A nanobody against a head decoration protein

A phenylalanine, exposed on a valine-rich strand, marked the binding site on this head decoration protein from Alphaproteobacteria. Every structure and outcome described here came from computation, with nothing measured at the bench.

Target sequence: MADRFEHLSPELSDPSSDYFDITPSDGTDFDQVTRGVYVGGSGDLAAVRKDDNTVVVFHGVLAGTLLPIRAKRINSTGTTATDIVGLA

Starting nanobody: EVQLVESGGGLVQAGGFLRLSCELRGSTLSTSSMAWFRQAPGKEREFVAGMLANGTTFEFVKGRFTISRDNAKSTVYLQMSSLKPEDTAIYFCARLSRRFQDLDESDADYWGRGTQVTVSS

Predicted starting complex, target first:
Amino acid sequence: MADRFEHLSPELSDPSSDYFDITPSDGTDFDQVTRGVYVGGSGDLAAVRKDDNTVVVFHGVLAGTLLPIRAKRINSTGTTATDIVGLA
Amino acid sequence: EVQLVESGGGLVQAGGFLRLSCELRGSTLSTSSMAWFRQAPGKEREFVAGMLANGTTFEFVKGRFTISRDNAKSTVYLQMSSLKPEDTAIYFCARLSRRFQDLDESDADYWGRGTQVTVSS
């Protein structure tokens, strides 16, 4: 697949140093693809994969869970989790 | 040695139902994250549904398939409903590594041999 040469990317082994609040949205992608998604209030989480825009729903994510997923957006449809934080 | 043994595949008519089973041998299911993938002829292996060790399930939002498990039998299930001809594929059980990130086949460290599902129109 074609878009894999981001020759100015940060080191992949570094811990995340950037946190941002996520307001779920069906139409607005993040400025960056996440390395993790933290859930502060339990519920379902509808995450959109970067590569093919498919939506994966995580059911019943417990409060305090860090999901180590690369997502470009969290959809409002299908998300009942709250206090969602993206790590990049 | 970790082994994954799938069963339950076969021929089914469109609109039908099928339940796939995957027995995990040589490891503990309740502490494993597991997933089902599928590969149609001429296509890459794609994620279908998964379950984290803590029981959290995840799947495509329009999914017609439900993942579950029975820890006492060391078995993960994929309940398939409203089957369509495009669901025809080899279905693979996989154990996910602790560091899954892309929700694709690169996240798996162990694979079963697969079980064929064929959906006739």

Numbering runs sequentially along each chain, not by an antibody scheme, and all mutations are in the binder. Binder Thr57, Glu59 and Val61, in CDR2 and the adjoining framework, paired backbone to backbone with target His59, Val57 and Val55. Binder Phe58 and Leu103 rested against target Val56 and Phe58, while CDR3 reached target Arg49, Ile69 and Arg70. Each round mutated the parent sequence, the best design up to that point, and was judged against it.

In the first round, the binder with Phe58Tyr + Phe100Ile was a far weaker predicted hit than the parent sequence. It could not be placed reliably on the target. Tyrosine brought a hydroxyl toward target Val56 and Phe58, and isoleucine removed the ring beside target Ile69; either might have disturbed the fit.

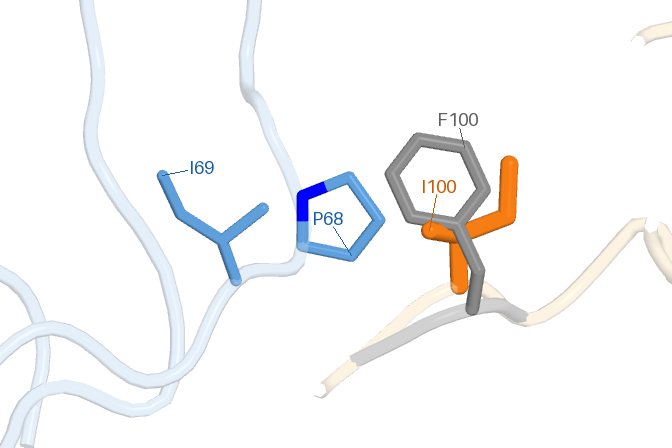
Phe100Ile overlaid on the earlier pose near target Pro68 and Ile69, with the old side chain gray, the new one orange and target residues blue. Dashes in these pictures mark polar contacts in a single prediction; the discussion ignores those that don't recur across predictions.

Predicted binding after Thr57Asn + Phe58Lys + Asp102Asn deteriorated sharply, and the pose became uncertain. Lysine put a charge where a ring had met hydrophobic surface, and Asn102 lacked the charge for the salt bridge to target Arg70. Asn57 could in principle have kept its backbone bond.

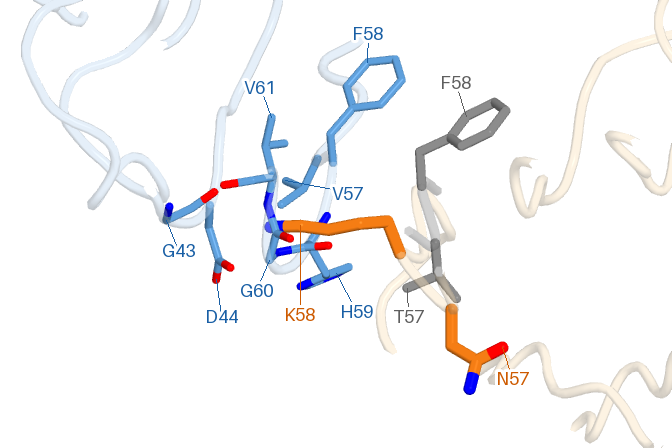
Phe58Lys and Thr57Asn overlaid on the earlier pose near target Val57, Phe58 and His59.

For Glu59Asp + Asp102Thr + Leu103Pro, the takeaway was much poorer modelled binding. No dependable pose emerged. Asp59 shortened the side chain facing target His59, threonine gave up the Arg70 salt bridge, and proline constrained a backbone that had hydrogen-bonded to target Arg49.

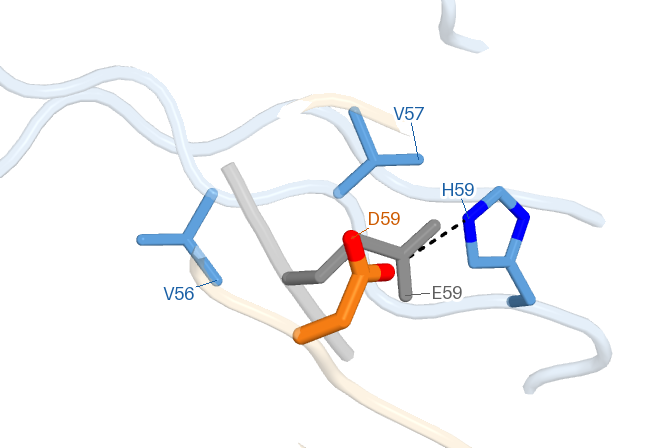
Glu59Asp beside target Val56, Val57 and His59.

The binder with Leu52Phe + Thr56Pro + Phe58Gln was a far weaker predicted hit, with no settled placement. Leu52 had only grazed target Leu67, but the other two positions had both touched target Phe58. Proline may have distorted CDR2, and polar glutamine seemed a poor partner for that ring.

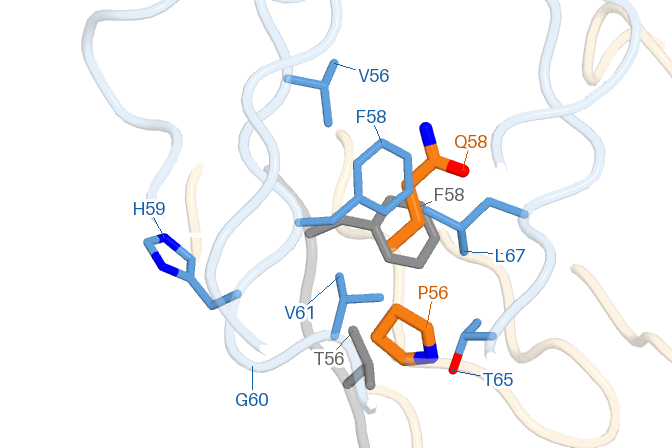
Thr56Pro and Phe58Gln near target Val56, Phe58 and His59.

Computed binding after Phe58Trp + Phe100Leu deteriorated. Both positions stayed hydrophobic, yet the pose was unreliable, suggesting that shape mattered against target Val56, Phe58 or Ile69.

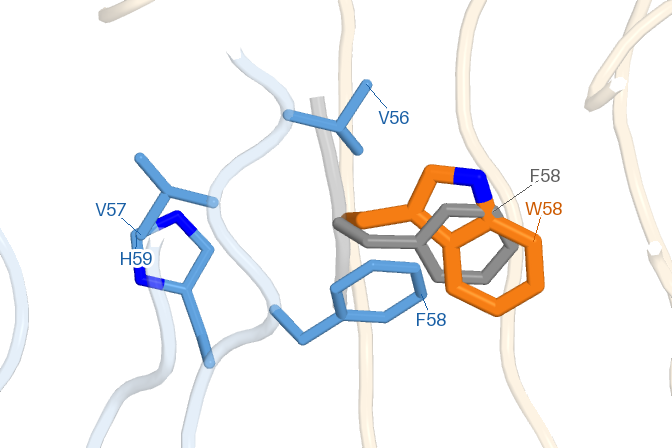
Phe58Trp beside target Val56 and Phe58.

For Glu59Asp + Gln101Arg, predicted binding improved, and this became the parent sequence. Asp59 kept the backbone bond to target Val57 and the hydrogen bond to His59, though it no longer lay against that histidine. Arg101 kept glutamine's backbone bond and packing with target Arg70. The contacts did not explain the gain.

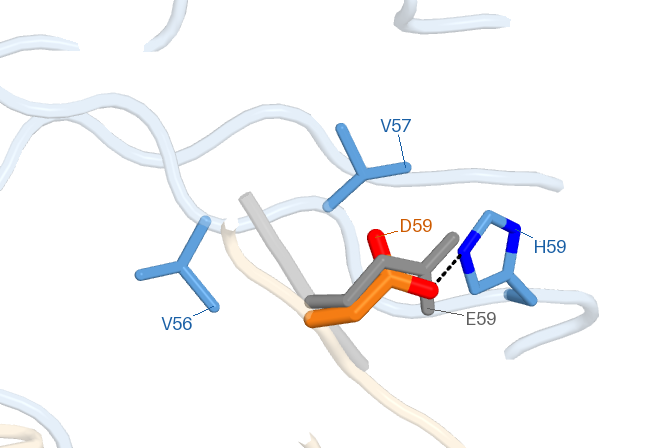
Glu59Asp beside target Val57 and His59.

The binder with Leu52Val + Phe58Met was a weaker predicted hit. Val52 still brushed target Leu67, while Met58 held target Phe58 but lost Val56. Binder Leu103 also slipped off target Phe58 and stopped packing against Arg49. A new backbone hydrogen bond from binder Asp102 to Arg49 apparently did not compensate.

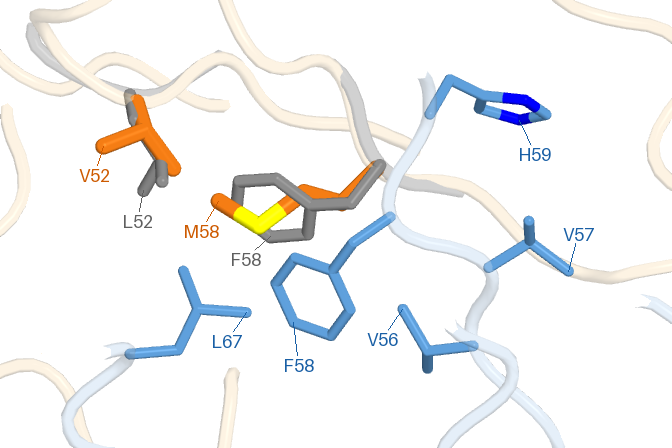
Phe58Met and Leu52Val near target Val56, Phe58 and Leu67.

Modelled binding after Phe58Leu + Leu103Phe deteriorated greatly, leaving no trustworthy pose. Both positions had faced target Val56 and Phe58, with Leu103 also reaching Arg49 and Ile69. Swapping the two side chains preserved composition but presumably not the fit.

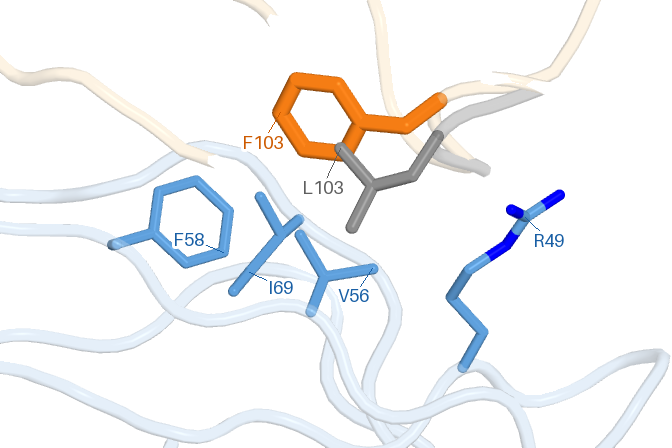
Leu103Phe among target Arg49, Val56, Phe58 and Ile69.

For Thr57Ile + Phe58Tyr + Leu103Tyr, the prediction was much poorer binding. The placement was again uncertain. Position 57 had bonded through its backbone, so the likelier trouble was two bulky, hydroxyl-bearing rings aimed at target Val56 and Phe58.

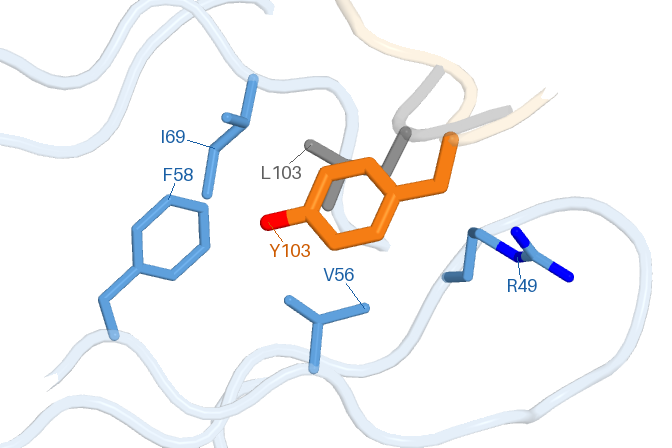
Leu103Tyr overlaid on the earlier pose among target Arg49, Val56, Phe58 and Ile69.

The binder with Asp59Pro + Arg101Ser was a far weaker predicted hit and found no convincing pose. Proline has no amide hydrogen, so it probably disrupted the strand pairing with target Val57. Serine offered little to replace arginine's packing along target Arg70.

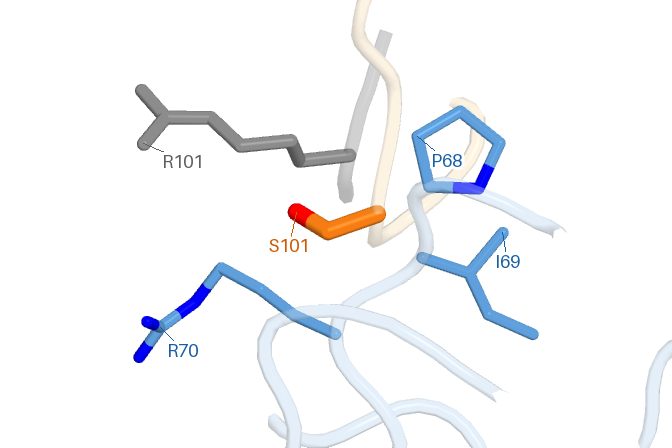
Arg101Ser overlaid on the earlier pose near target Pro68, Ile69 and Arg70.

Expected binding after Phe58Gln + Asp59Leu deteriorated steeply, with no reliable placement. Glutamine set a polar amide against target Val56 and Phe58, and leucine could not make the side-chain hydrogen bond to His59. This round could not separate the two effects.

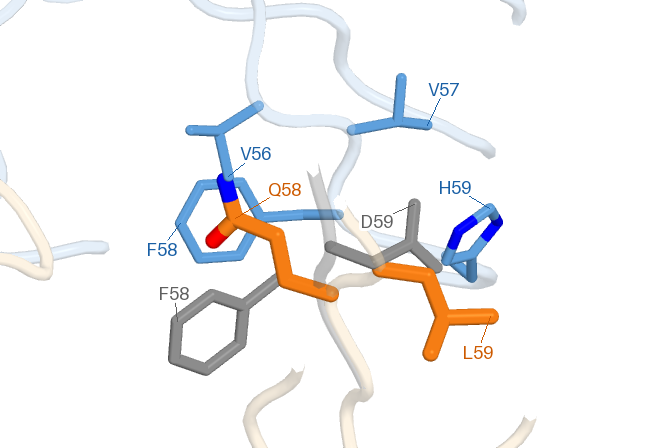
Phe58Gln and Asp59Leu overlaid on the earlier pose along target Val56 to His59.

For Leu103Ala + Asp104Asn, the takeaway was poorer predicted binding. Ala103 kept the backbone bond to target Arg49 but lost the packing against Arg49, Val56, Phe58 and Ile69. Asn104 removed a like-charge approach to target Asp51 and just reached Arg49, to which binder Asp102 gained a backbone bond. The lost packing probably outweighed these changes.

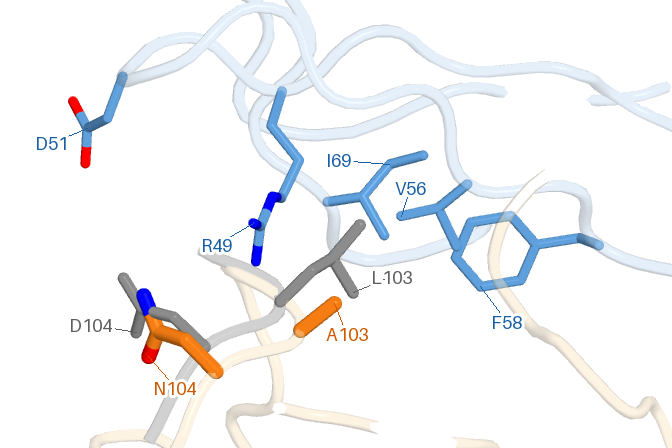
Leu103Ala and Asp104Asn near target Arg49, Asp51, Val56, Phe58 and Ile69.

The binder with Phe58Ile + Arg99Phe was a stronger predicted hit and became the parent sequence. Ile58 touched target Phe58 but not Val56, and Phe99 grazed target Pro68, where arginine had made no steady contact. Binder Leu103 gave up its packing against target Arg49 and Phe58, while binder Phe100 gained contact with that ring. Binder Thr56 now hydrogen-bonded to the target Gly60 backbone, and Asp102 made a backbone bond to Arg49. The benefit may have come from this repacking.

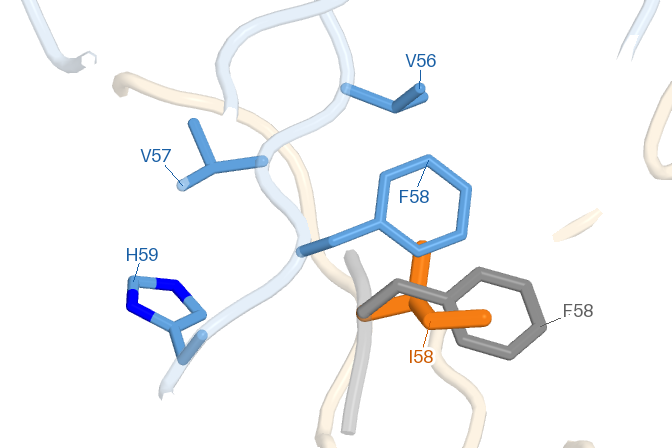
Phe58Ile beside target Val56 and Phe58.

Computed binding after Leu52Glu + Ile58Phe + Asp102Gln deteriorated markedly, and the pose was uncertain. Glutamate put a charge near target Leu67, and the large ring returned at 58. Gln102 removed a repulsion from target Asp51 but also the charge that paired with Arg70.

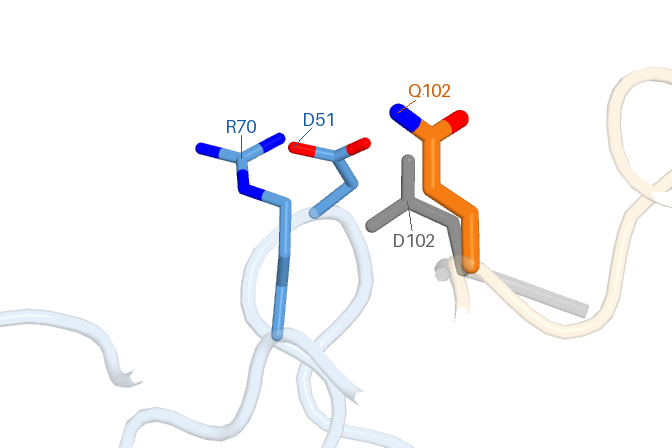
Asp102Gln overlaid on the earlier pose near target Asp51 and Arg70.

For Ile58Phe + Asp59Glu, modelled binding fell a long way. Both starting residues regained their old packing, against target Val56 and His59 respectively, and binder Leu103 returned to target Arg49 and Phe58. However, the Thr56 bond to target Gly60, the Asp102 bond to Arg49 and the Phe100 contact with target Phe58 disappeared. With Phe99 still present, this suggested that the repacking depended on the smaller side chains at 58 or 59.

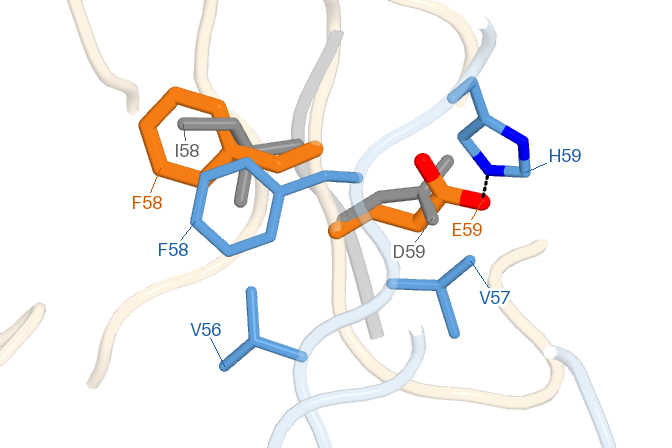
Ile58Phe and Asp59Glu along target Val56 to His59.

The binder with Ile58Ser + Asp102Phe was a far weaker predicted hit, lacking a credible pose. Serine left little to cover target Phe58, and phenylalanine replaced the salt-bridging acid with a ring between the charges of target Asp51 and Arg70.

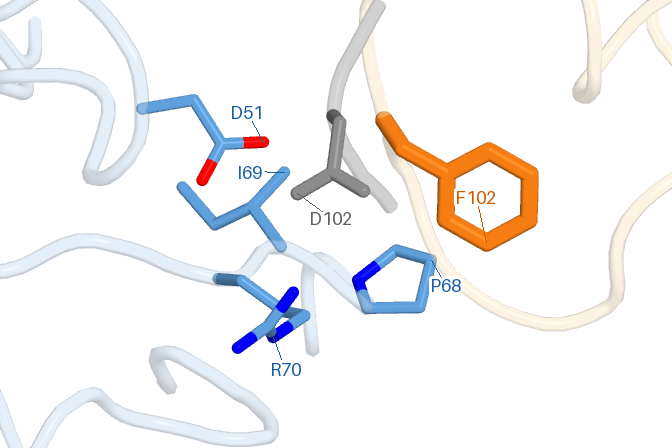
Asp102Phe overlaid on the earlier pose near target Asp51, Pro68, Ile69 and Arg70.

Predicted binding after Thr56His + Thr57Asn deteriorated heavily, and the placement was unresolved. Thr56 had touched target Phe58 and bonded to Gly60, a spot histidine may have overfilled. Losing both β-branched threonines could also have loosened the strand pairing with target His59.

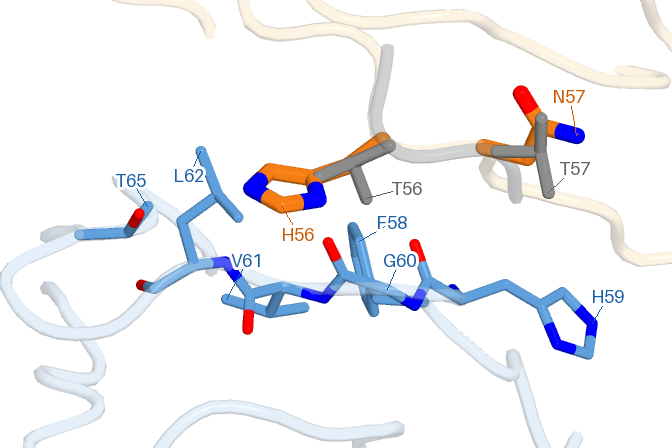
Thr56His and Thr57Asn near target Phe58, His59 and Gly60.

For Ser33Asn + Asp59Leu + Arg98Pro, expected binding improved, and these mutations were kept. Leu59 preserved the backbone bond to target Val57 and traded the hydrogen bond to His59 for packing against it, while binder Ile58 gained contact with target Val56. Leucine was therefore unlikely to have been the sole problem when paired with Gln58. Position 33 in CDR1 still made no steady contact, and Pro98 only brushed target Pro68, as arginine had. No single mutation could be credited.

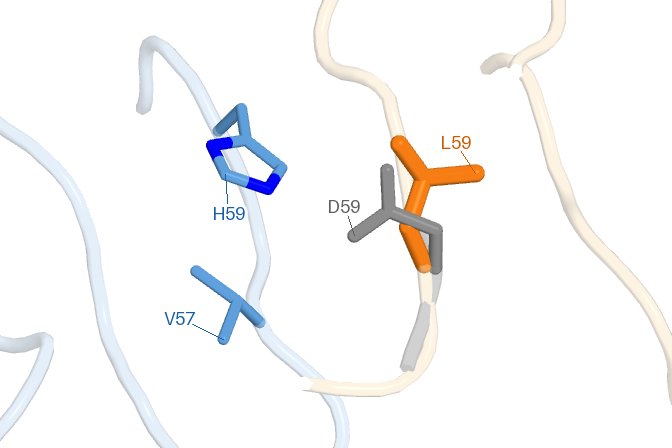
Asp59Leu beside target Val57 and His59.

The binder with Ile58Lys + Phe100Trp + Arg101Lys was a far weaker predicted hit, with no dependable pose. Lys58 brought charge to target Val56 and Phe58, and tryptophan may have crowded the space among target Phe58, Pro68 and Ile69. Lys101 kept the like charge near target Arg70 without arginine's flat guanidinium group.

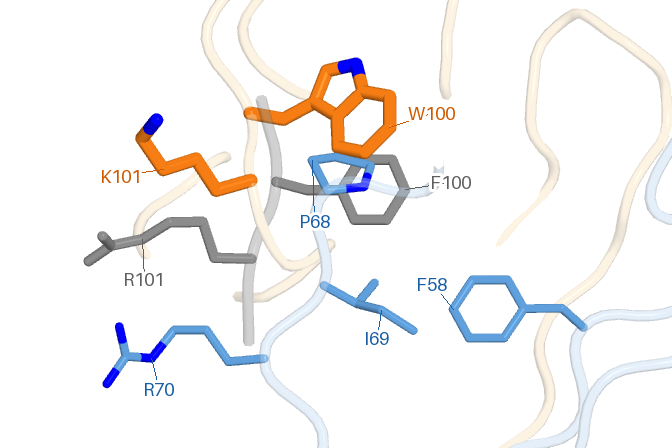
Phe100Trp and Arg101Lys overlaid on the earlier pose near target Phe58, Pro68, Ile69 and Arg70.

The best design overall carried Ser33Asn + Phe58Ile + Glu59Leu + Arg98Pro + Arg99Phe + Gln101Arg. Its predicted binding was far better than that of the start, and its interface was modelled with confidence.

Final nanobody: EVQLVESGGGLVQAGGFLRLSCELRGSTLSTSNMAWFRQAPGKEREFVAGMLANGTTILFVKGRFTISRDNAKSTVYLQMSSLKPEDTAIYFCARLSPFFRDLDESDADYWGRGTQVTVSS

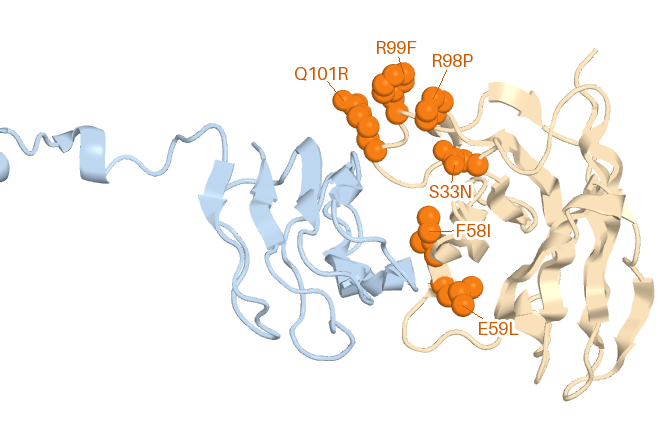
The final complex, with the target pale blue, the binder pale orange and side chains that differ from the start as orange spheres.

The predictions favored a binder that paired its backbone at 57, 59 and 61 with the target's strand and surrounded target Val56 and Phe58 with well-fitted hydrophobic side chains. That meant isoleucine at binder 58, phenylalanine at 60 and 100, and leucine at 103, with Thr56 bonding to target Gly60. Position 59 accepted aspartate or leucine beside target His59. In CDR3, the favored designs kept Asp102 for the salt bridge to target Arg70, and tolerated Arg101 alongside it despite the like charge.

The predictions disfavored variants with polar, charged or oversized residues at 58, proline at 56, 59 or 103, a ring or alanine at 103, or no acid at 102. Since every round changed several residues together, these were patterns across combinations rather than verdicts on single mutations.